The target is a bacterial Roadblock/LC7 family protein.

Target sequence: MSLDKGLQKVMSEVPGCIACGYVDMVSGMNLGVKTVESHPAEVIELVAAATAEMFQGQTISMIERLFKKARGVKDDGSHFINEIIFTSGNLIHVMLRGKKHTEHALVVVCPTSTNLGMALSKARLVLESVENSL

Starting nanobody, numbered sequentially along its chain: QVQLQESGGGLVQPGGSLRLSCAASGFTFSKFNMYWVRQAPEKGLEWVSTIYAKDGSTYYKDSVKGRFTVSRDNAKNTLYLQMNSLKPEDAAQYYCAAFLRVNGIRNGYRGQGTQVTVSS

Computed backbone of the complex, before any changes:
Amino acid sequence: MSLDKGLQKVMSEVPGCIACGYVDMVSGMNLGVKTVESHPAEVIELVAAATAEMFQGQTISMIERLFKKARGVKDDGSHFINEIIFTSGNLIHVMLRGKKHTEHALVVVCPTSTNLGMALSKARLVLESVENSL
Amino acid sequence: QVQLQESGGGLVQPGGSLRLSCAASGFTFSKFNMYWVRQAPEKGLEWVSTIYAKDGSTYYKDSVKGRFTVSRDNAKNTLYLQMNSLKPEDAAQYYCAAFLRVNGIRNGYRGQGTQVTVSS
Repeated sequence: MSLDKGLQKVMSEVPGCIACGYVDMVSGMNLGVKTVESHPAEVIELVAAATAEMFQGQTISMIERLFKKARGVKDDGSHFINEIIFTSGNLIHVMLRGKKHTEHALVVVCPTSTNLGMALSKARLVLESVENSL
Repeated sequence: QVQLQESGGGLVQPGGSLRLSCAASGFTFSKFNMYWVRQAPEKGLEWVSTIYAKDGSTYYKDSVKGRFTVSRDNAKNTLYLQMNSLKPEDAAQYYCAAFLRVNGIRNGYRGQGTQVTVSS
């Protein structure tokens, strides 16, 4: 199965999904994107870069190191943030770190009218399929 | 000083093959994921392929999957891209890239690139 087909599955299974993307957080690049409407490529690439910074940018990485030091936990390179959910304007953004590929993230965008619990549940279920389509 | 130098580009006919090389220095090559990206005229940079340092797993943009093969030789600090069944849409300047964090800041490095031209 191709990544394109994996992202098509996300679009169909996550309620209200109007866009999804699969991001390599080390580079800040999209590995694949699907949208119901065309968007400027610059905007799509900025969202990918922003995703990488939210999960493991400078500020978050510093917080991770401080938390691990304060709790006496060894720094094994693992990251704190597994999921990020936020609203902006009329949109809900659901971002899930890969379980198989922890340097990847699935990004799902839905209208704020979408049932968040259902969208999150469906996104989590389809994440493995997307990772396996690589 | 991180240095990346691409080579192996050239002119080929549709259906032809090329092998790109990327010589790396100035960092511990074996520890870092390596990337191929490309830029065609009037387009932005486009991700092509990734090879992971941890387990050597490889990933490809859908349009090149099955035609391109990324590999690395950690003993020679060299990244490769075997490109088969080349199409006119593959014509671009190809860059290898690495991303290193310095004090939590992601810094991207790439070379000068190597030109791939596909024409009949």

Every structure and every effect on binding here comes from computation, with no experiment behind it.

## Variant 1: R101Q

We begin with R101Q in the binder's CDR3, where the arginine hydrogen-bonds to the backbone of target Q56. If the binder undergoes this substitution, the complex is predicted to form about as readily. Glutamine keeps that bond, and binder N103 gains one to target R65, so a long, neutral donor seems sufficient in this setting. The starting design remains our parent, the one we build on.

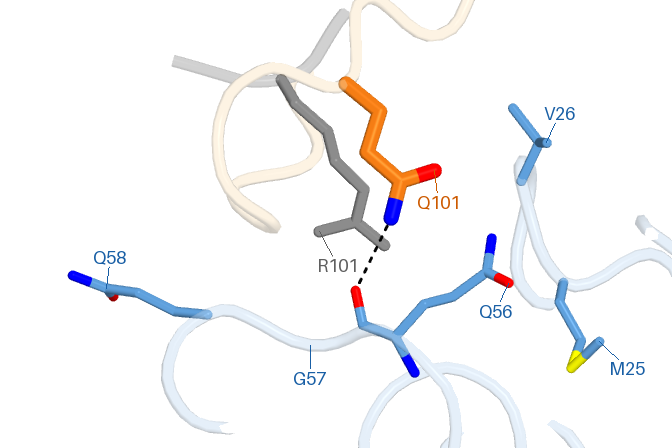
R101Q near target Q56 and G57, with the old side chain gray, the new one orange and target residues blue. Dashes in these pictures mark polar contacts in a single prediction; a bond that most other predictions lack is treated as absent in the text.

## Variant 2: S57R and N107T

Next come S57R in CDR2 and N107T in CDR3, replacing residues with no lasting hold on the target. The likely effect, as modelled, is stronger binding. R57 now hydrogen-bonds to target H101, while T107 makes no regular contact. It is tempting to credit the arginine, but the substitutions arrive together. Both go into the new parent.

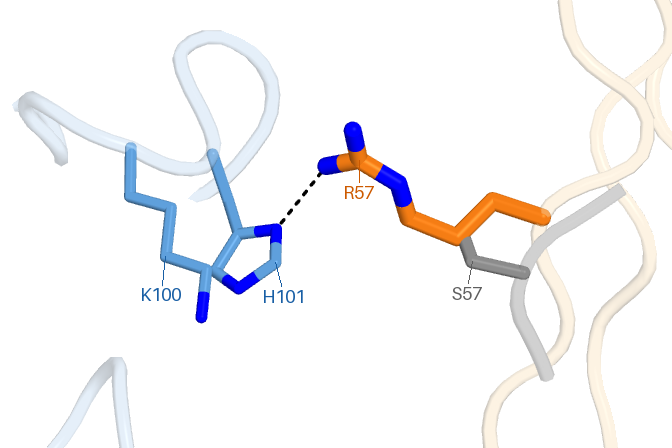
S57R beside target K100 and H101.

## Variant 3: R106Q

Binder R106 rests against target S27 and forms a salt bridge with E53. Variant R106Q, assessed against the target, shows a large loss in predicted affinity. Glutamine settles against target V26 and bonds to its backbone, but it cannot pair charges with E53, which plausibly explains the cost. We keep R106.

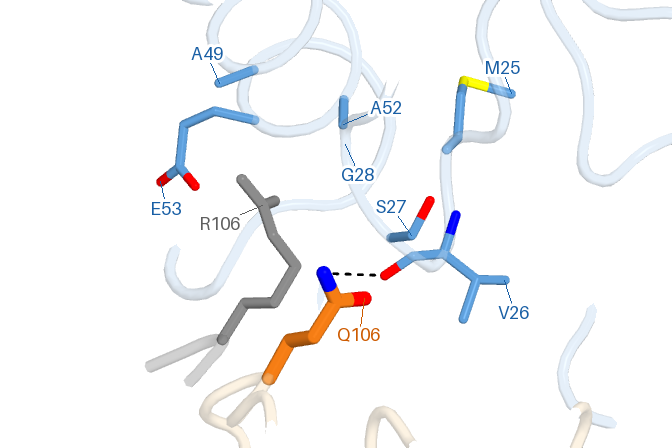
R106Q with target V26, S27 and E53.

## Variant 4: Y35L

In CDR1, Y35 hydrogen-bonds to target D24 and lies against D24, S27 and M29. The Y35L substitution decreases the binder's computed affinity. Leucine only grazes S27 and M29, and among other shifts, binder R106 loses its salt bridge. This partly polar patch probably suits tyrosine's combination of reach, ring and hydroxyl. The parent stands.

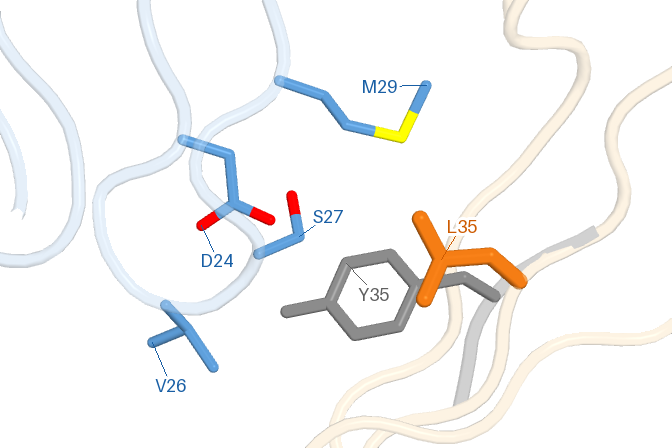
Y35L among target D24, S27 and M29.

## Variant 5: R57S and N103G

Binder R57 bonds to target H101, while binder N103 just brushes target Q58. With R57S and N103G, the modelled binder appears to hold the target less tightly. Serine loses the H101 bond, and glycine stays at the fringe of Q58. The missing bond or a more flexible CDR3 could be responsible; this pair cannot tell us which. Neither is kept.

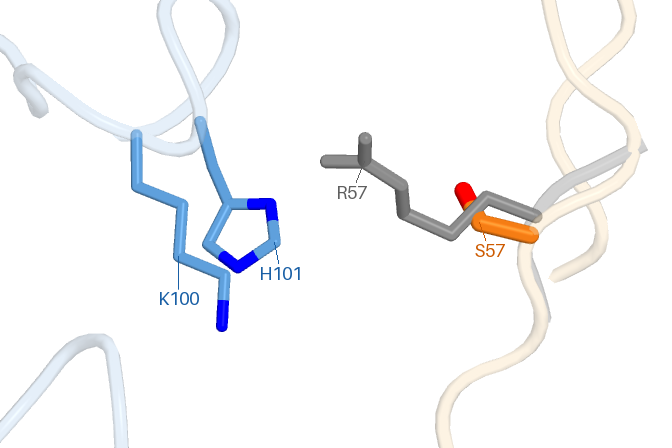
R57S near target K100 and H101.

## Variant 6: R101T

In the current parent, R101 bonds to the backbone of target Q56 and leans on G57. If the binder undergoes R101T, the complex is expected to form far less readily. Threonine finds no stable contact, and binder R106 loses its packing against target S27. Since glutamine is tolerated, the trouble is probably threonine's short, branched shape more than the lost charge. R101 stays.

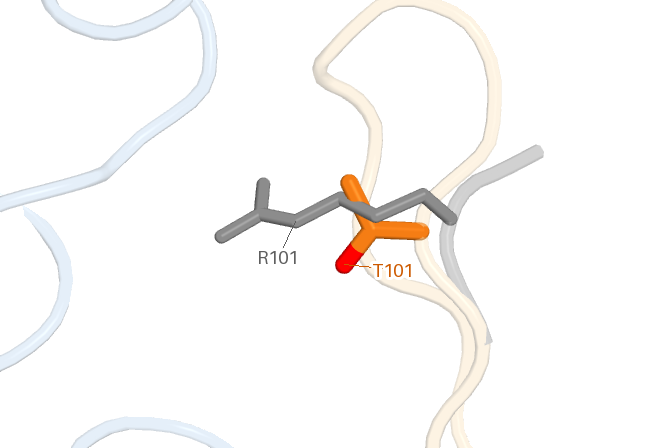
R101T, with the old binder superimposed on the new pose and no target residue close enough to draw.

## Variant 7: G104L

G104L adds a side chain where the binder's glycine only skims target Q58. The predicted effect is that binding gets weaker. Leucine does pack against target Q58 and M62, although binder R101 comes away from target G57. The added contacts don't explain the result; perhaps the loop needs glycine's backbone freedom. We leave G104 in place.

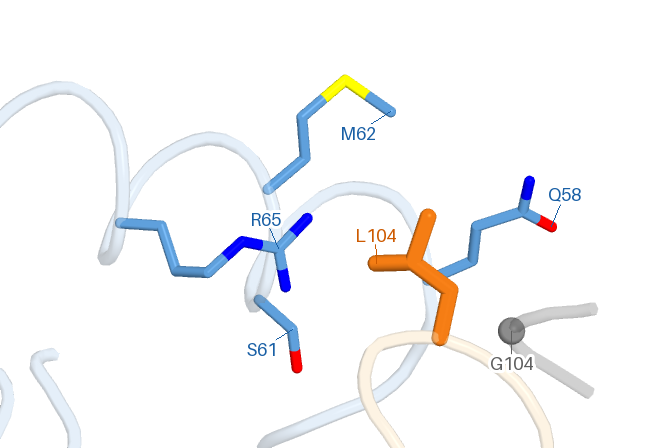
G104L with target Q58, S61, M62 and R65.

## Variant 8: T50Y

Over in CDR2, T50 hardly reaches target D24. Variant T50Y comes out with a gain in computed affinity. The tyrosine lies against target D24 and L31 and hydrogen-bonds to H104, while binder W47 gains contact with target M29 and a bond to the L31 backbone. The ring may fill spare room, though removing threonine could also matter. Y50 joins the parent.

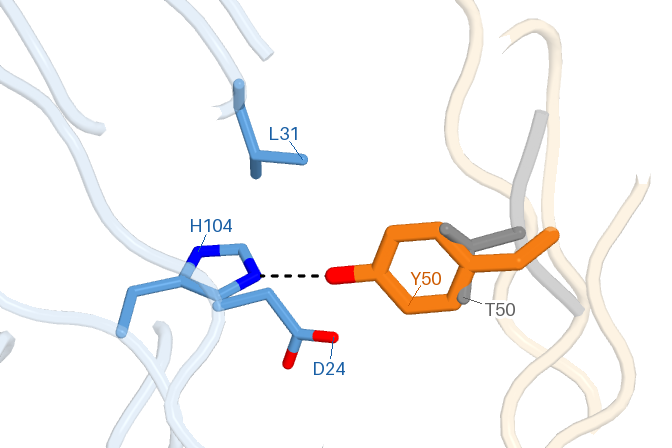
T50Y among target D24, L31 and H104.

## Variant 9: R106S

Binder R106 now bonds to the backbone of target S27, besides touching that residue and pairing with E53. The R106S substitution sharply decreases predicted affinity. Serine manages only a glancing contact with target V26, and binder R101 loses its bond to target Q56. Together with the glutamine result, this suggests the site needs arginine's length and charge, so we retain it.

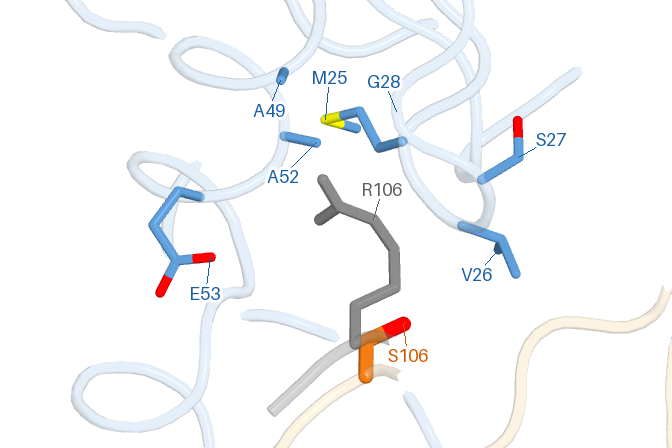
R106S with target V26, S27 and E53.

## Variant 10: R57N

In this parent, R57 makes only faint contact with target K100 and H101. With R57N, the binder appears in the prediction to bind about as tightly. Asparagine has no persistent partner, but apparently there is little here to lose. The parent is unchanged.

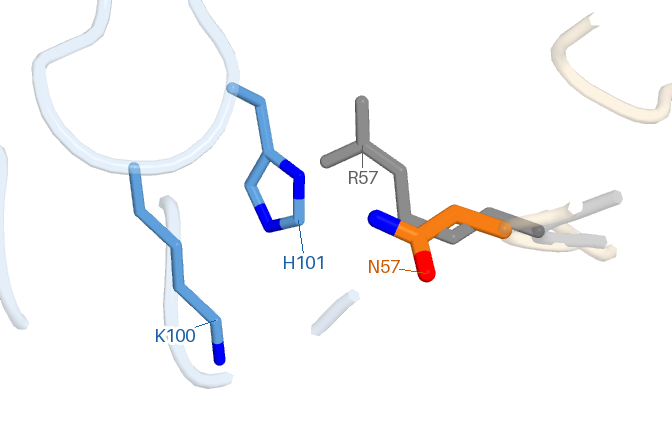
R57N beside target K100 and H101.

## Variant 11: L100Q

Now consider L100, a CDR3 residue with no settled target contact. If the binder undergoes L100Q, the complex is predicted to form more readily. Glutamine itself merely brushes target V26, but look at its neighbour. Binder R101 trades its backbone bond at target Q56 for one at M25 and packs against V26 and Q56. Binder R106 loses its salt bridge to target E53, which in this model pairs with R101. The benefit may therefore be indirect, through a rearranged loop. We carry Q100 forward.

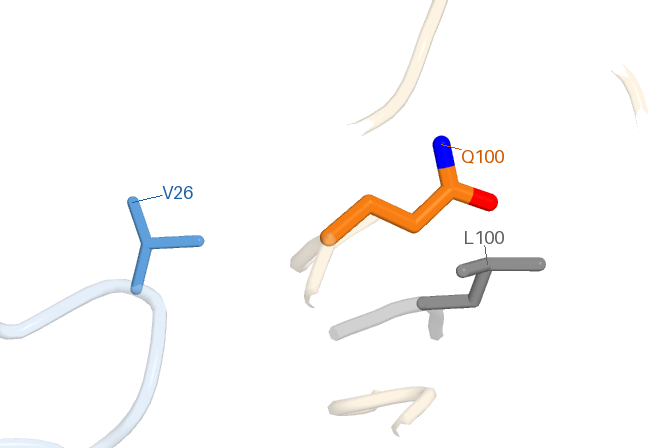
L100Q next to target V26.

## Variant 12: Y35D and F99Y

Y35D replaces the binder tyrosine that meets target D24, S27 and M29, and F99Y alters the ring resting on S27. The expected effect is that binding gets much weaker. Y99 preserves its contact, whereas D35 loses the D24 bond and scarcely reaches the other two residues. Putting a carboxylate near D24 is a plausible cause, although the substitutions aren't separated here. We take neither.

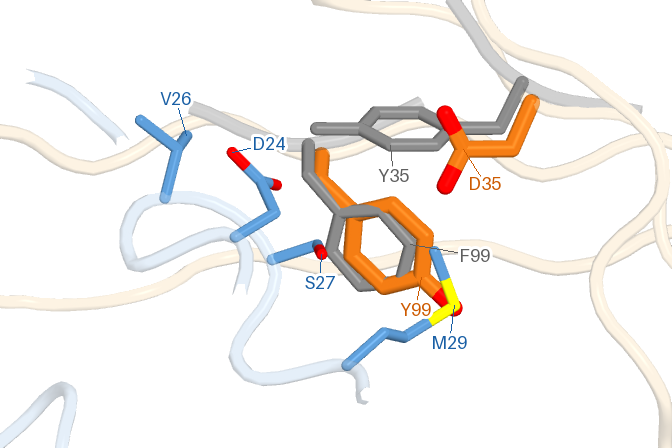
Y35D and F99Y with target D24, S27 and M29.

## Variant 13: F99S and I105D

Binder F99 sits against target S27, and binder I105 against target Q58. The variant with F99S and I105D shows a large loss in modelled affinity. Both new residues keep those partners, and D105 even adds a hydrogen bond to Q58, but binder Y35 loses its bond to target D24. Giving up hydrophobic bulk may be the cost, though we can't assign it to either position. Both are set aside.

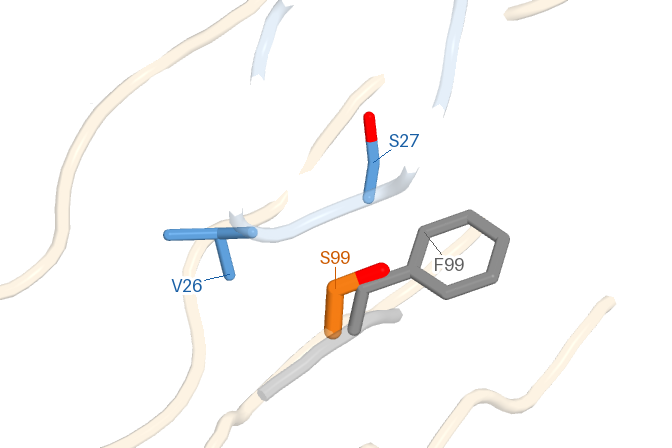
F99S beside target V26 and S27.

## Variant 14: Y50N

We return to binder Y50, which touches target D24 and L31 and bonds to H104. The Y50N substitution leaves predicted affinity essentially unaltered. Asparagine holds none of those contacts, but binder Y52 picks up a bond to target D24, and binder N33 and V37 gain packing. Those shifts may compensate, so the ring's contacts look replaceable. The parent keeps Y50.

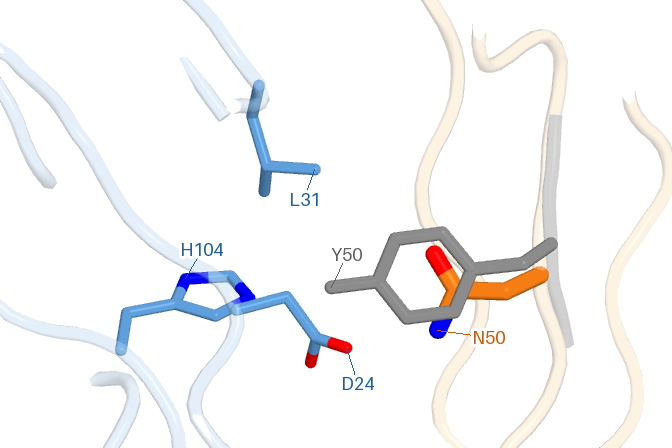
Y50N among target D24, L31 and H104.

## Variant 15: Y35K and R101H

Binder Y35 covers target D24, S27 and M29, while binder R101 engages target M25, V26, Q56 and E53. With Y35K and R101H, the modelled binder appears to bind far less tightly. Lysine retains only M29, forming no salt bridge with D24. Histidine touches V26 and Q56 and bonds to the Q56 backbone, but misses M25 and E53. Either set of losses could contribute, and neither substitution is kept.

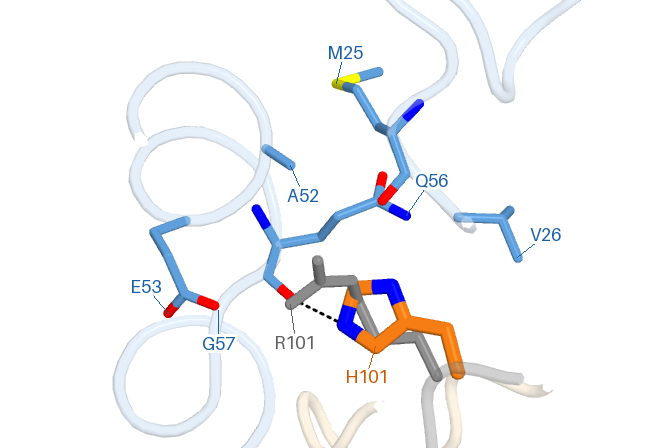
R101H with target M25, V26, E53 and Q56.

## Variant 16: R57A

Here binder R57 looks well engaged, bonding to the backbone of target K100 and both bonding and packing with H101. If the binder undergoes R57A, the complex is expected to form about as readily. Alanine gives up all those contacts. As the asparagine variant also suggests, they seem worth little, perhaps because ordering and desolvating an arginine offsets their benefit. The parent stays as it is.

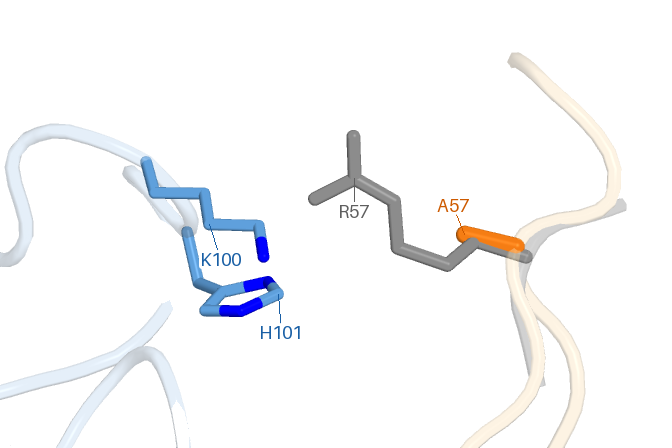
R57A near target K100 and H101.

## Variant 17: N103E

N103E puts a negative charge where the binder's asparagine touches and hydrogen-bonds to target R65. The computed effect is that binding gets neither clearly stronger nor weaker. Glutamate keeps the packing and forms a salt bridge with R65, which may be worth no more than the hydrogen bond once water competes. We keep N103.

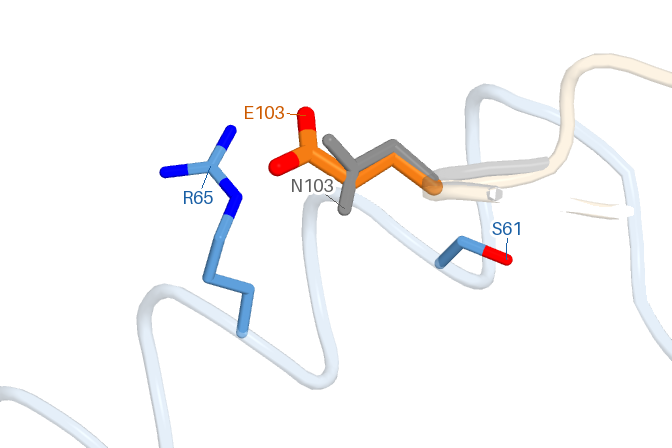
N103E beside target S61 and R65.

## The resulting design

The best design in the series carries S57R, N107T, T50Y and L100Q. It is predicted to bind far better than the start, and its interface is modelled with confidence.

Final sequence: QVQLQESGGGLVQPGGSLRLSCAASGFTFSKFNMYWVRQAPEKGLEWVSYIYAKDGRTYYKDSVKGRFTVSRDNAKNTLYLQMNSLKPEDAAQYYCAAFQRVNGIRTGYRGQGTQVTVSS

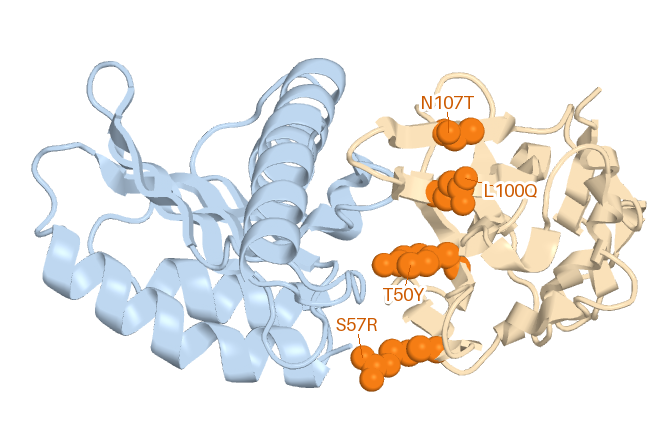
The whole final complex, with the target pale blue, the binder pale orange and side chains that differ from the start as orange spheres.

So what does this target want? The predictions favor tyrosine at binder position 35, offering a ring and a hydroxyl to target D24, S27 and M29. They favor arginine at binder position 106 and a long hydrogen-bond donor at 101, reaching the target's M25 to S27 loop and the helix bearing E53 and Q56. Arginine serves at 101, as does glutamine in the starting design. Binder W47, Y59, D62 and K65 supply further contacts, but no variant tests them.

Around that core, the predictions favor glutamine over leucine at binder position 100, glycine over leucine at 104, and keeping the hydrophobic F99 and I105, whose replacement by polar residues is tested only jointly. Tyrosine beats threonine at 50, although asparagine later does about as well. Position 57 tolerates asparagine or alanine, and 103 accepts glutamate.

What they argue against is leucine at 35, and probably charged residues there too, along with threonine at 101 and shorter, neutral side chains at 106.